Minibinder substitutions against a phosphogluconate dehydrogenase C-terminal domain-containing protein

Target sequence: MTNIALLGAGGKMGVRLSKNLKPSRFTVSHVEISDEGRQRLREEVGVETVDQVAALANANVVILAVPDRLIGKISHAIIDHLKPGAAIIVLDAAAPYAGEMPERADVTYFCTHPCHPALFDFTPDVDAQKDFFGGISGPQGIVCALIQGPEEHYQLCEEIARTIYAPVTRAYRCSLESIAILEPALSETVGATLALALRDATDRAVSMGVPADAARDFMLGHLKIELGIAFEAFPEGKFSDGALHAIRQARPLIFRDDWLDRIFSLAAVKQSVRDICNPQ

Starting binder sequence: MTEKEKRIEEYRRKIEKATRDGEVMSLKEFFEIFLYLVANGEYDLAEIHAETYYENIQRAKRR

Predicted structure:
Amino acid sequence: MTNIALLGAGGKMGVRLSKNLKPSRFTVSHVEISDEGRQRLREEVGVETVDQVAALANANVVILAVPDRLIGKISHAIIDHLKPGAAIIVLDAAAPYAGEMPERADVTYFCTHPCHPALFDFTPDVDAQKDFFGGISGPQGIVCALIQGPEEHYQLCEEIARTIYAPVTRAYRCSLESIAILEPALSETVGATLALALRDATDRAVSMGVPADAARDFMLGHLKIELGIAFEAFPEGKFSDGALHAIRQARPLIFRDDWLDRIFSLAAVKQSVRDICNPQ
Amino acid sequence: MTEKEKRIEEYRRKIEKATRDGEVMSLKEFFEIFLYLVANGEYDLAEIHAETYYENIQRAKRR
């Protein structure tokens, strides 16, 4: 029997995880104190909260559904209350990659994160199409890392990760360092920044007199094609010679020559995770 | 002051007292405060609370 303590169960993330865990084989102690969080769990999931002391005392696995900056802090606060051989599942790489997890050799640390539903996986299921974040009906990949602990805990924690992020098409086992490279460096520092840059460029075209709805449709439609070409989502797609010339001319206008080196050096990745753990 | 603001202020005072006195509050009270602060977006105070709790435990162990 696997007893899971879900900390932060009544928050937005915690309620989603609770919904996915409810029909599973796992016994879940939902830990939430706020009246609002308890109400959400009762109304949306049909579960009651459990005393936090009892939840930790019985837990084989603790899931930290808390903000990323607090993962290290709560881990230190609870570490002495965990059973020998317990596991902590963190949902973000920053705290463990920054070295902010407590030292306890008999406790497993496991990290997982969703890839989110694929941009180019065109299902006719309308509910799946609307599930942009995944974890309801939109199939997605997940990444998983065993940070420390025995190999049999990898399989248990991957099963839990597949459950909380269901439906899952594939779990990619990788290193903790790989997950830290994927988030924050790839997905946030680069991905989110470029998405906002595209919005800024669209707003600029509108300020120059392009109708707003046309600019939006034009940018988003072209982005789909451009991403499809860049990531080889269809075999015939390629940029024209004119487009390639424009790209070559634009790169130095938009990017520093060394922008990838600046973002993806391991020193930079480590600094990004430290900044997540210690936002000012 | 709303009821949330009153409770957050009450919890701030408890955290300040724990910092001054060095006493380890019960795990139950620790979680009551921590999860309430997180649920209400008080992440700075939640961080201080968790750090204080851990530090007080370490002092109590007589390192």

All structures and binding effects described here were computed, and none was measured.

Mutant 1. Lys28Gln with Asp44Tyr was expected to be a weaker binder than the starting design, the first parent. Binder Lys28 in helix 2 had made a backbone hydrogen bond to target Gln52, and Asp44 in helix 3 a salt bridge to target Arg69. Their neutral replacements only grazed the target, so either lost interaction could have been responsible.

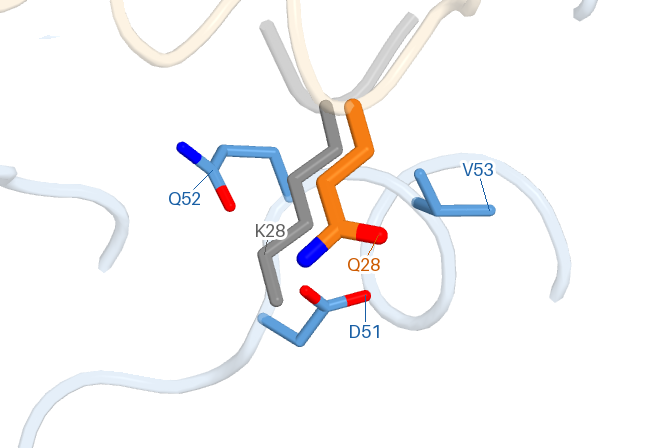
Lys28Gln near target Asp51, Gln52 and Val53, with the old side chain gray, the new one orange and target residues blue. Only one of the repeated predictions is pictured each time, with dashes for its possible hydrogen bonds; the text follows the consensus of the predictions, so the two can differ.

Mutant 2. For Phe34Gly with Tyr36Gly, predicted affinity decreased sharply. In the parent's helix 2, Phe34 lay against target Leu70 and Ile74, and Tyr36 against target Ser34. The mutant could not be placed reliably on the target. Glycine removes packing surface and tends to destabilize helices, and both effects may have contributed.

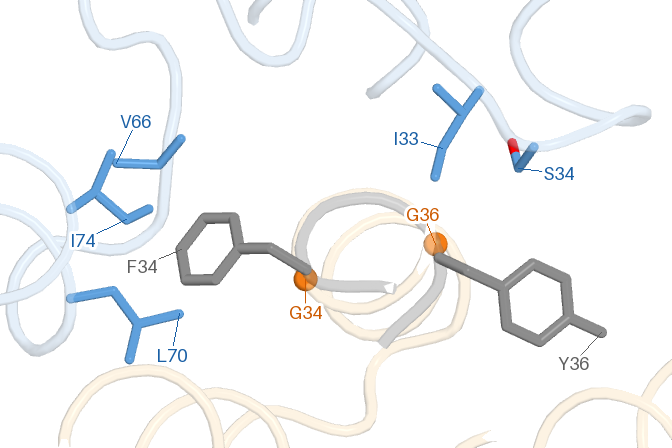
Phe34Gly and Tyr36Gly with target Ile33, Ser34, Val66, Leu70 and Ile74.

Mutant 3. Tyr53Ser had a negative predicted effect. From binder helix 3, the tyrosine had rested on target Ala77 and hydrogen-bonded to target His81. The mutant's position was uncertain, but serine, despite keeping a hydroxyl, was probably too short for either job.

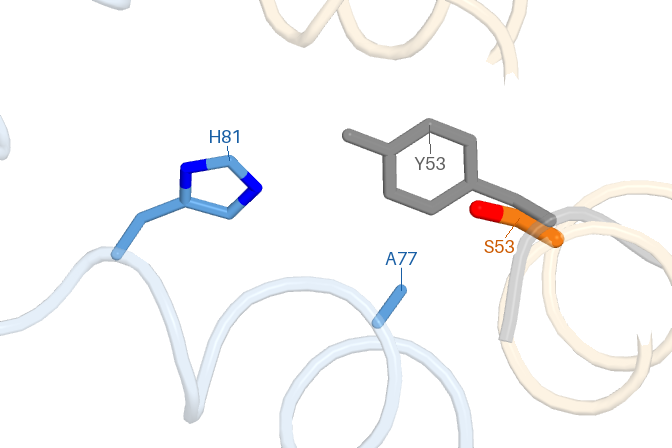
Tyr53Ser beside target Ala77 and His81.

Mutant 4. Combining Phe30Trp and Lys61Arg lowered predicted affinity. Binder Phe30 in helix 2 had touched target Ile74 and Ala77, while Lys61 in helix 3 paired with target Asp80. No dependable binding geometry emerged. Since arginine retains the charge, crowding by tryptophan was a plausible cause, though it was not tested alone.

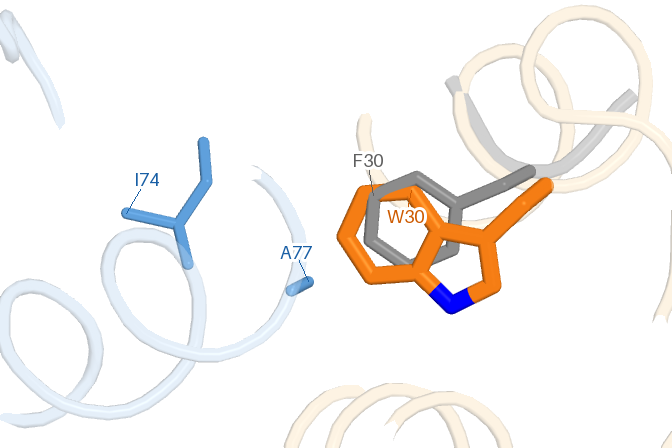
Phe30Trp beside target Ile74 and Ala77.

Mutant 5. Phe31Asp with Phe34Tyr was expected to be a much weaker binder. In the parent's helix 2, Phe31 sat among target Leu7, Gln52, Leu56, Ile74 and Ile78, with Phe34 nearby. The new contacts could not be established. Burying a carboxylate in such a nonpolar pocket would be costly, and the added hydroxyl at 34 may have compounded the problem.

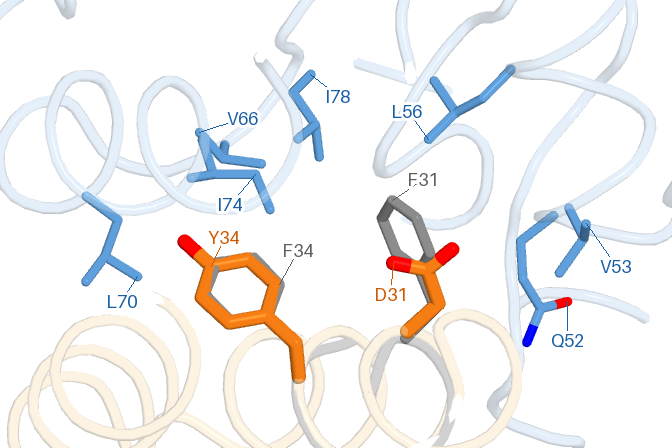
Phe31Asp and Phe34Tyr laid onto the parent's pose, with target Gln52, Leu56, Leu70, Ile74 and Ile78 among the residues drawn.

Mutant 6. The predicted effect of Glu47Ile was negative. This glutamate in binder helix 3 had formed salt bridges with target Arg69 and Lys73. The mutant's placement was doubtful, but isoleucine cannot pair with either charge, which suggested that this basic patch preferred an acidic partner.

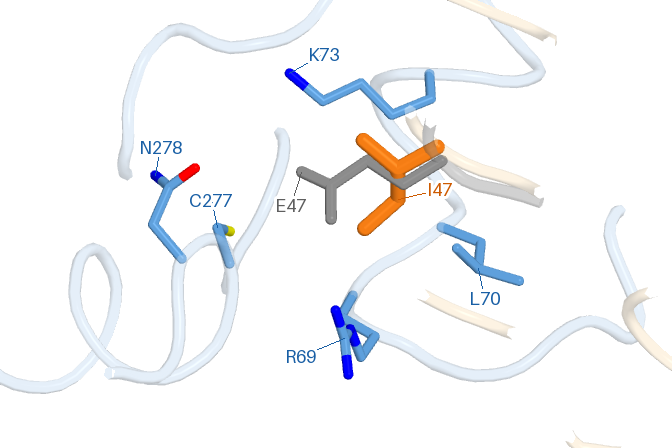
Glu47Ile near target Arg69, Leu70 and Lys73.

Mutant 7. With Phe30Val and Asp44Tyr, predicted affinity fell steeply. No trustworthy arrangement was found for the complex. Valine would cover less of target Ile74 and Ala77 than binder Phe30 had, and tyrosine could not reproduce the salt bridge to target Arg69. Mutant 1 shared Asp44Tyr and suffered less, hinting that Val30 added a cost of its own.

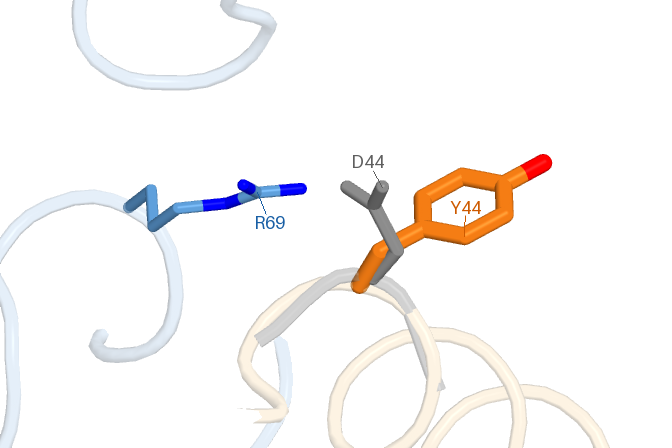
Asp44Tyr laid onto the parent's pose beside target Arg69.

Mutant 8. Asn40Glu with Ile57Ser was expected to be a stronger binder, and it became the parent. Binder position 40 in helix 2 made no lasting contact with the target before or after. Ile57 in helix 3 had only brushed target Asp80, and serine lost that touch. The contacts did not explain the gain.

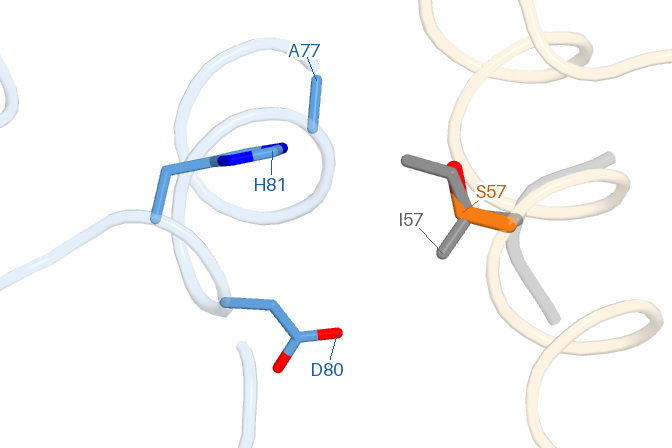
Ile57Ser near target Ala77, Asp80 and His81.

Mutant 9. Glu47Tyr with Lys61Ala decreased predicted affinity. Binder Tyr47 lay against target Leu70 and Lys73 and hydrogen-bonded to target Asn278, while binder Glu51 picked up a salt bridge to Lys73. These additions apparently could not repay the loss of Glu47's charge pairs and of the bridge from Lys61 to target Asp80.

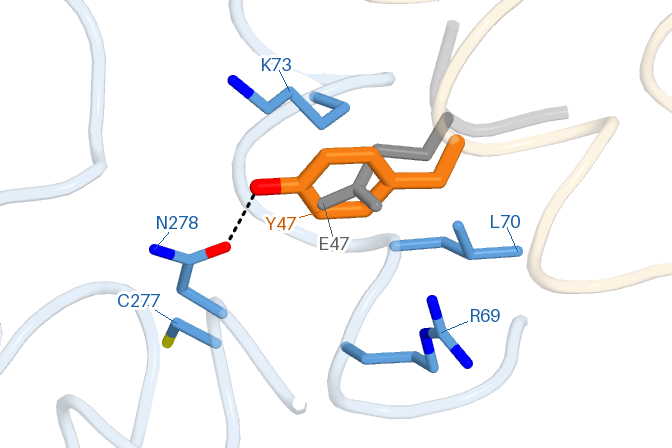
Glu47Tyr with target Arg69, Leu70, Lys73, Cys277 and Asn278.

Mutant 10. For Phe31Leu with Leu35Met, predicted affinity increased greatly, and both helix 2 substitutions were carried forward. Leu31 kept target Gln52 but lost Leu7, Leu56 and Ile78, and Met35 kept target Ile33 but lost Val31. Elsewhere, binder Lys28 settled against target Val53, and binder Tyr43 replaced Ala46 against target Leu70. Contacts alone did not account for so large a gain. Perhaps the smaller leucine and flexible methionine let the helix seat more comfortably.

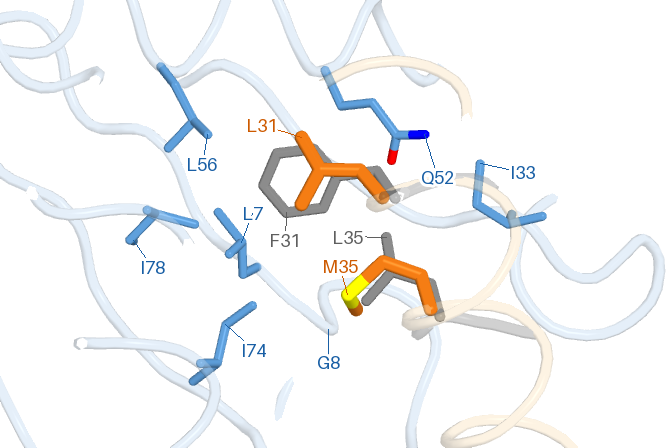
Phe31Leu and Leu35Met with target Leu7, Ile33, Gln52, Leu56, Ile74 and Ile78 among the residues drawn.

Mutant 11. His49Ser had a positive predicted effect and was kept in the parent. Neither side chain at this position in binder helix 3 engaged the target, although binder Met35 now reached target Leu7. The benefit was presumably indirect, possibly a small adjustment between the binder's helices.

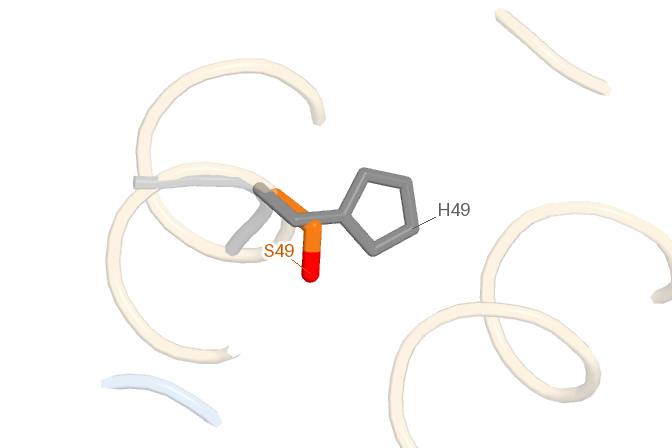
His49Ser, with no target residue close enough to be drawn.

Mutant 12. Phe34Val with Glu47Arg was expected to be a weaker binder. Val34 kept target Ile74 but no longer reached Leu70. Binder Ala46 gained contact with Leu70, while Phe30 lost Ile74. Arg47 still lay along target Lys73, but it replaced the salt bridges with a positive charge close to target Arg69. Repulsion and poorer packing were both likely contributors.

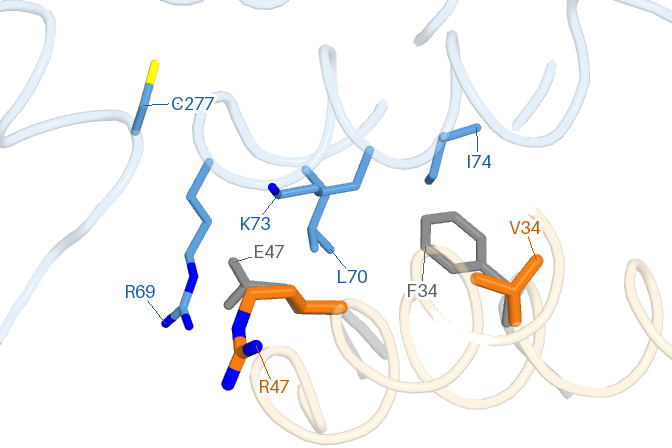
Glu47Arg and Phe34Val with target Arg69, Leu70, Lys73 and Ile74.

Mutant 13. Met35Leu with Glu51Asp left predicted affinity essentially unchanged, and the parent was retained. Leu35 held target Ile33 but lost Leu7, while Asp51 in binder helix 3 stayed against target Lys73 and added a salt bridge to it. The effects may have cancelled, or both may have been small. If they were small, Leu31 supplied most of the gain in mutant 10.

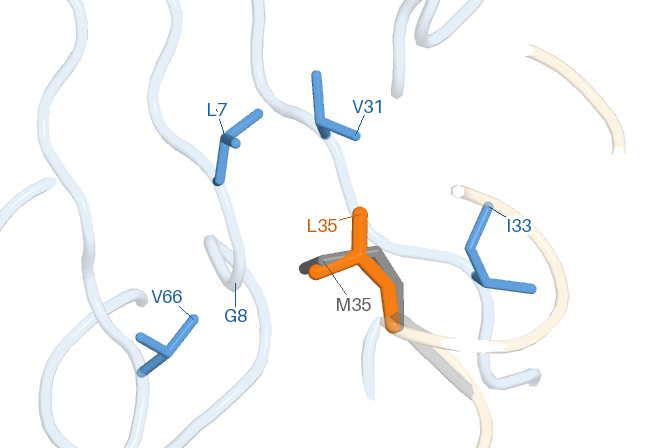
Met35Leu near target Leu7, Gly8, Val31, Ile33 and Val66.

Mutant 14. Predicted affinity decreased with Lys4Phe. Lys4 had linked binder helix 1 to target Glu36 through a salt bridge, whereas phenylalanine found no stable partner. Binder Tyr36 also slipped away from target Ser34. This single substitution suggested that the charge pair helped secure that edge of the interface.

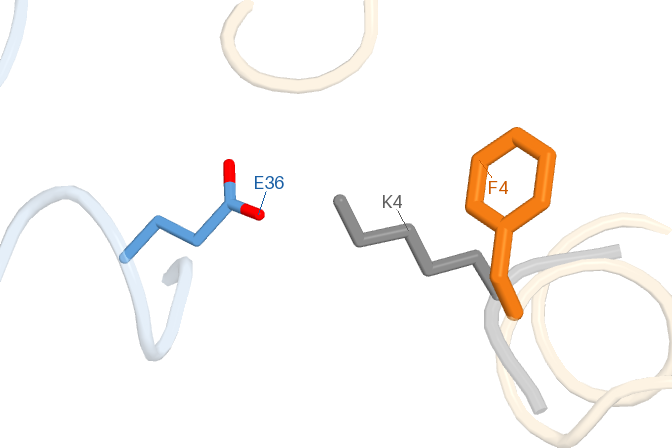
Lys4Phe near target Glu36.

Mutant 15. The predicted effect of Leu31Ser with Met35Tyr was negative. Both new residues hydrogen-bonded to target Gln52, and Tyr35 spread across target Leu7, Gly8, Val31, Ile33 and Gln52. Binder Lys28, however, lost its hold on target Asp51, Gln52 and Val53. That loss, or the cost of burying polar groups, may have outweighed the extra contacts.

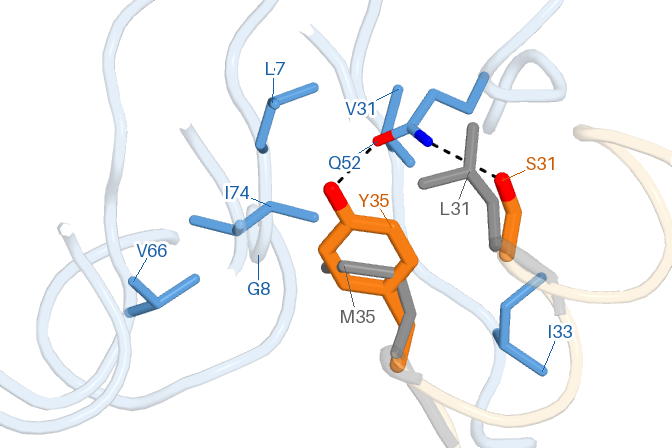
Leu31Ser and Met35Tyr with target Leu7, Gly8, Val31, Ile33 and Gln52 among the residues drawn.

Mutant 16. Lys28Ile with Lys61Asn was expected to be a far weaker binder. Ile28 stayed against target Val53 but lost the salt bridge to target Asp51 and the backbone hydrogen bond to Gln52. Asn61 merely skimmed target Asp80. Binder Leu27 gained target Leu56, but Met35 lost target Leu7 and Tyr36 lost target Ile33. Removing both charge pairs probably drove the decline, though their shares could not be separated.

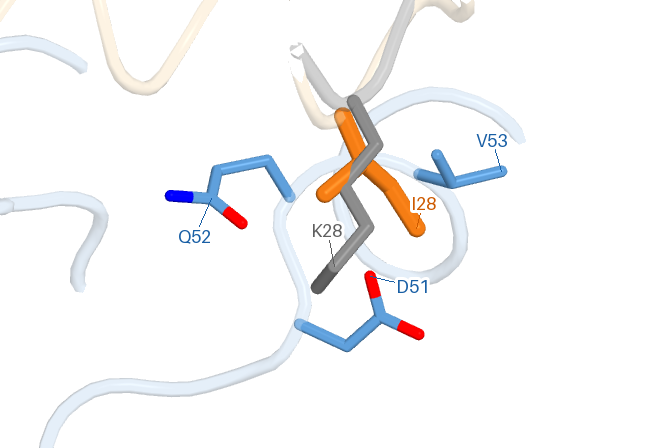
Lys28Ile beside target Asp51, Gln52 and Val53.

Mutant 17. Ser57Ile had a neutral predicted effect, so the parent kept serine. Neither residue at this binder position made a persistent target contact. The reversal pointed toward Asn40Glu as the source of the gain in mutant 8, but only tentatively, because the parent had since changed and its Glu40 lay near the like-charged target Glu36.

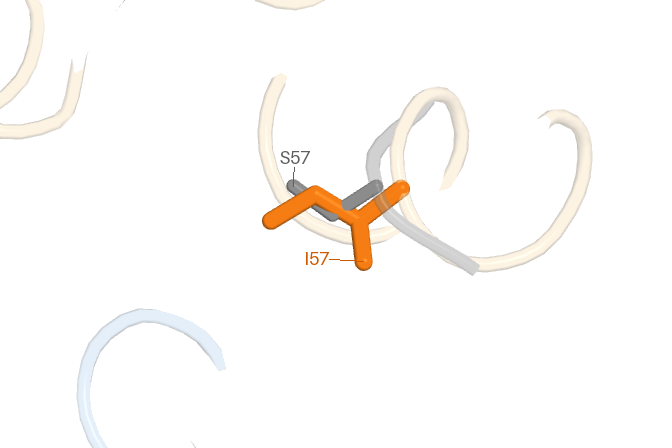
Ser57Ile, with no target residue close enough to be drawn.

The best design overall was mutant 11, carrying Phe31Leu, Leu35Met, Asn40Glu, His49Ser and Ile57Ser. It was expected to be a much stronger binder than the starting design, and its interface was modelled with confidence.

Final binder sequence: MTEKEKRIEEYRRKIEKATRDGEVMSLKEFLEIFMYLVAEGEYDLAEISAETYYENSQRAKRR

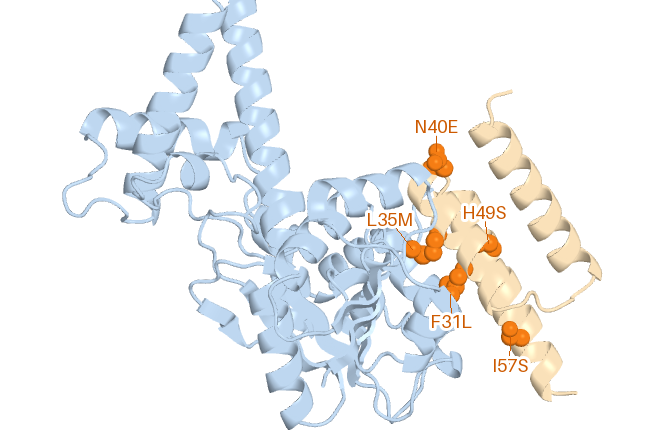
The final complex, with the target pale blue, the binder pale orange and side chains that differ from the start as orange spheres.

The predictions favored a nonpolar center on binder helix 2: phenylalanines at 30 and 34 over target Leu70, Ile74 and Ala77, leucine at 31 against target Gln52, and methionine or perhaps leucine at 35 against target Ile33. Beside it, they favored aromatic Tyr36 on target Ile33 and Ser34, and Tyr53 reaching target Ala77 and His81. Around this center they favored complementary charges, with binder Asp44 and Glu47 facing the basic patch of target Arg69 and Lys73, and binder Lys4, Lys28 and Lys61 facing target Glu36, Asp51 and Asp80, respectively.

They disfavored removing or reversing those charges, shrinking the aromatics at 30, 34, 36 or 53, enlarging Phe30, and placing polar residues at 31. Only Lys4, Glu47 and Tyr53 among these positions were changed alone, so the other preferences rested on paired substitutions. Extra contacts were no guarantee of higher predicted affinity, and a position away from the interface, such as 49, could still matter.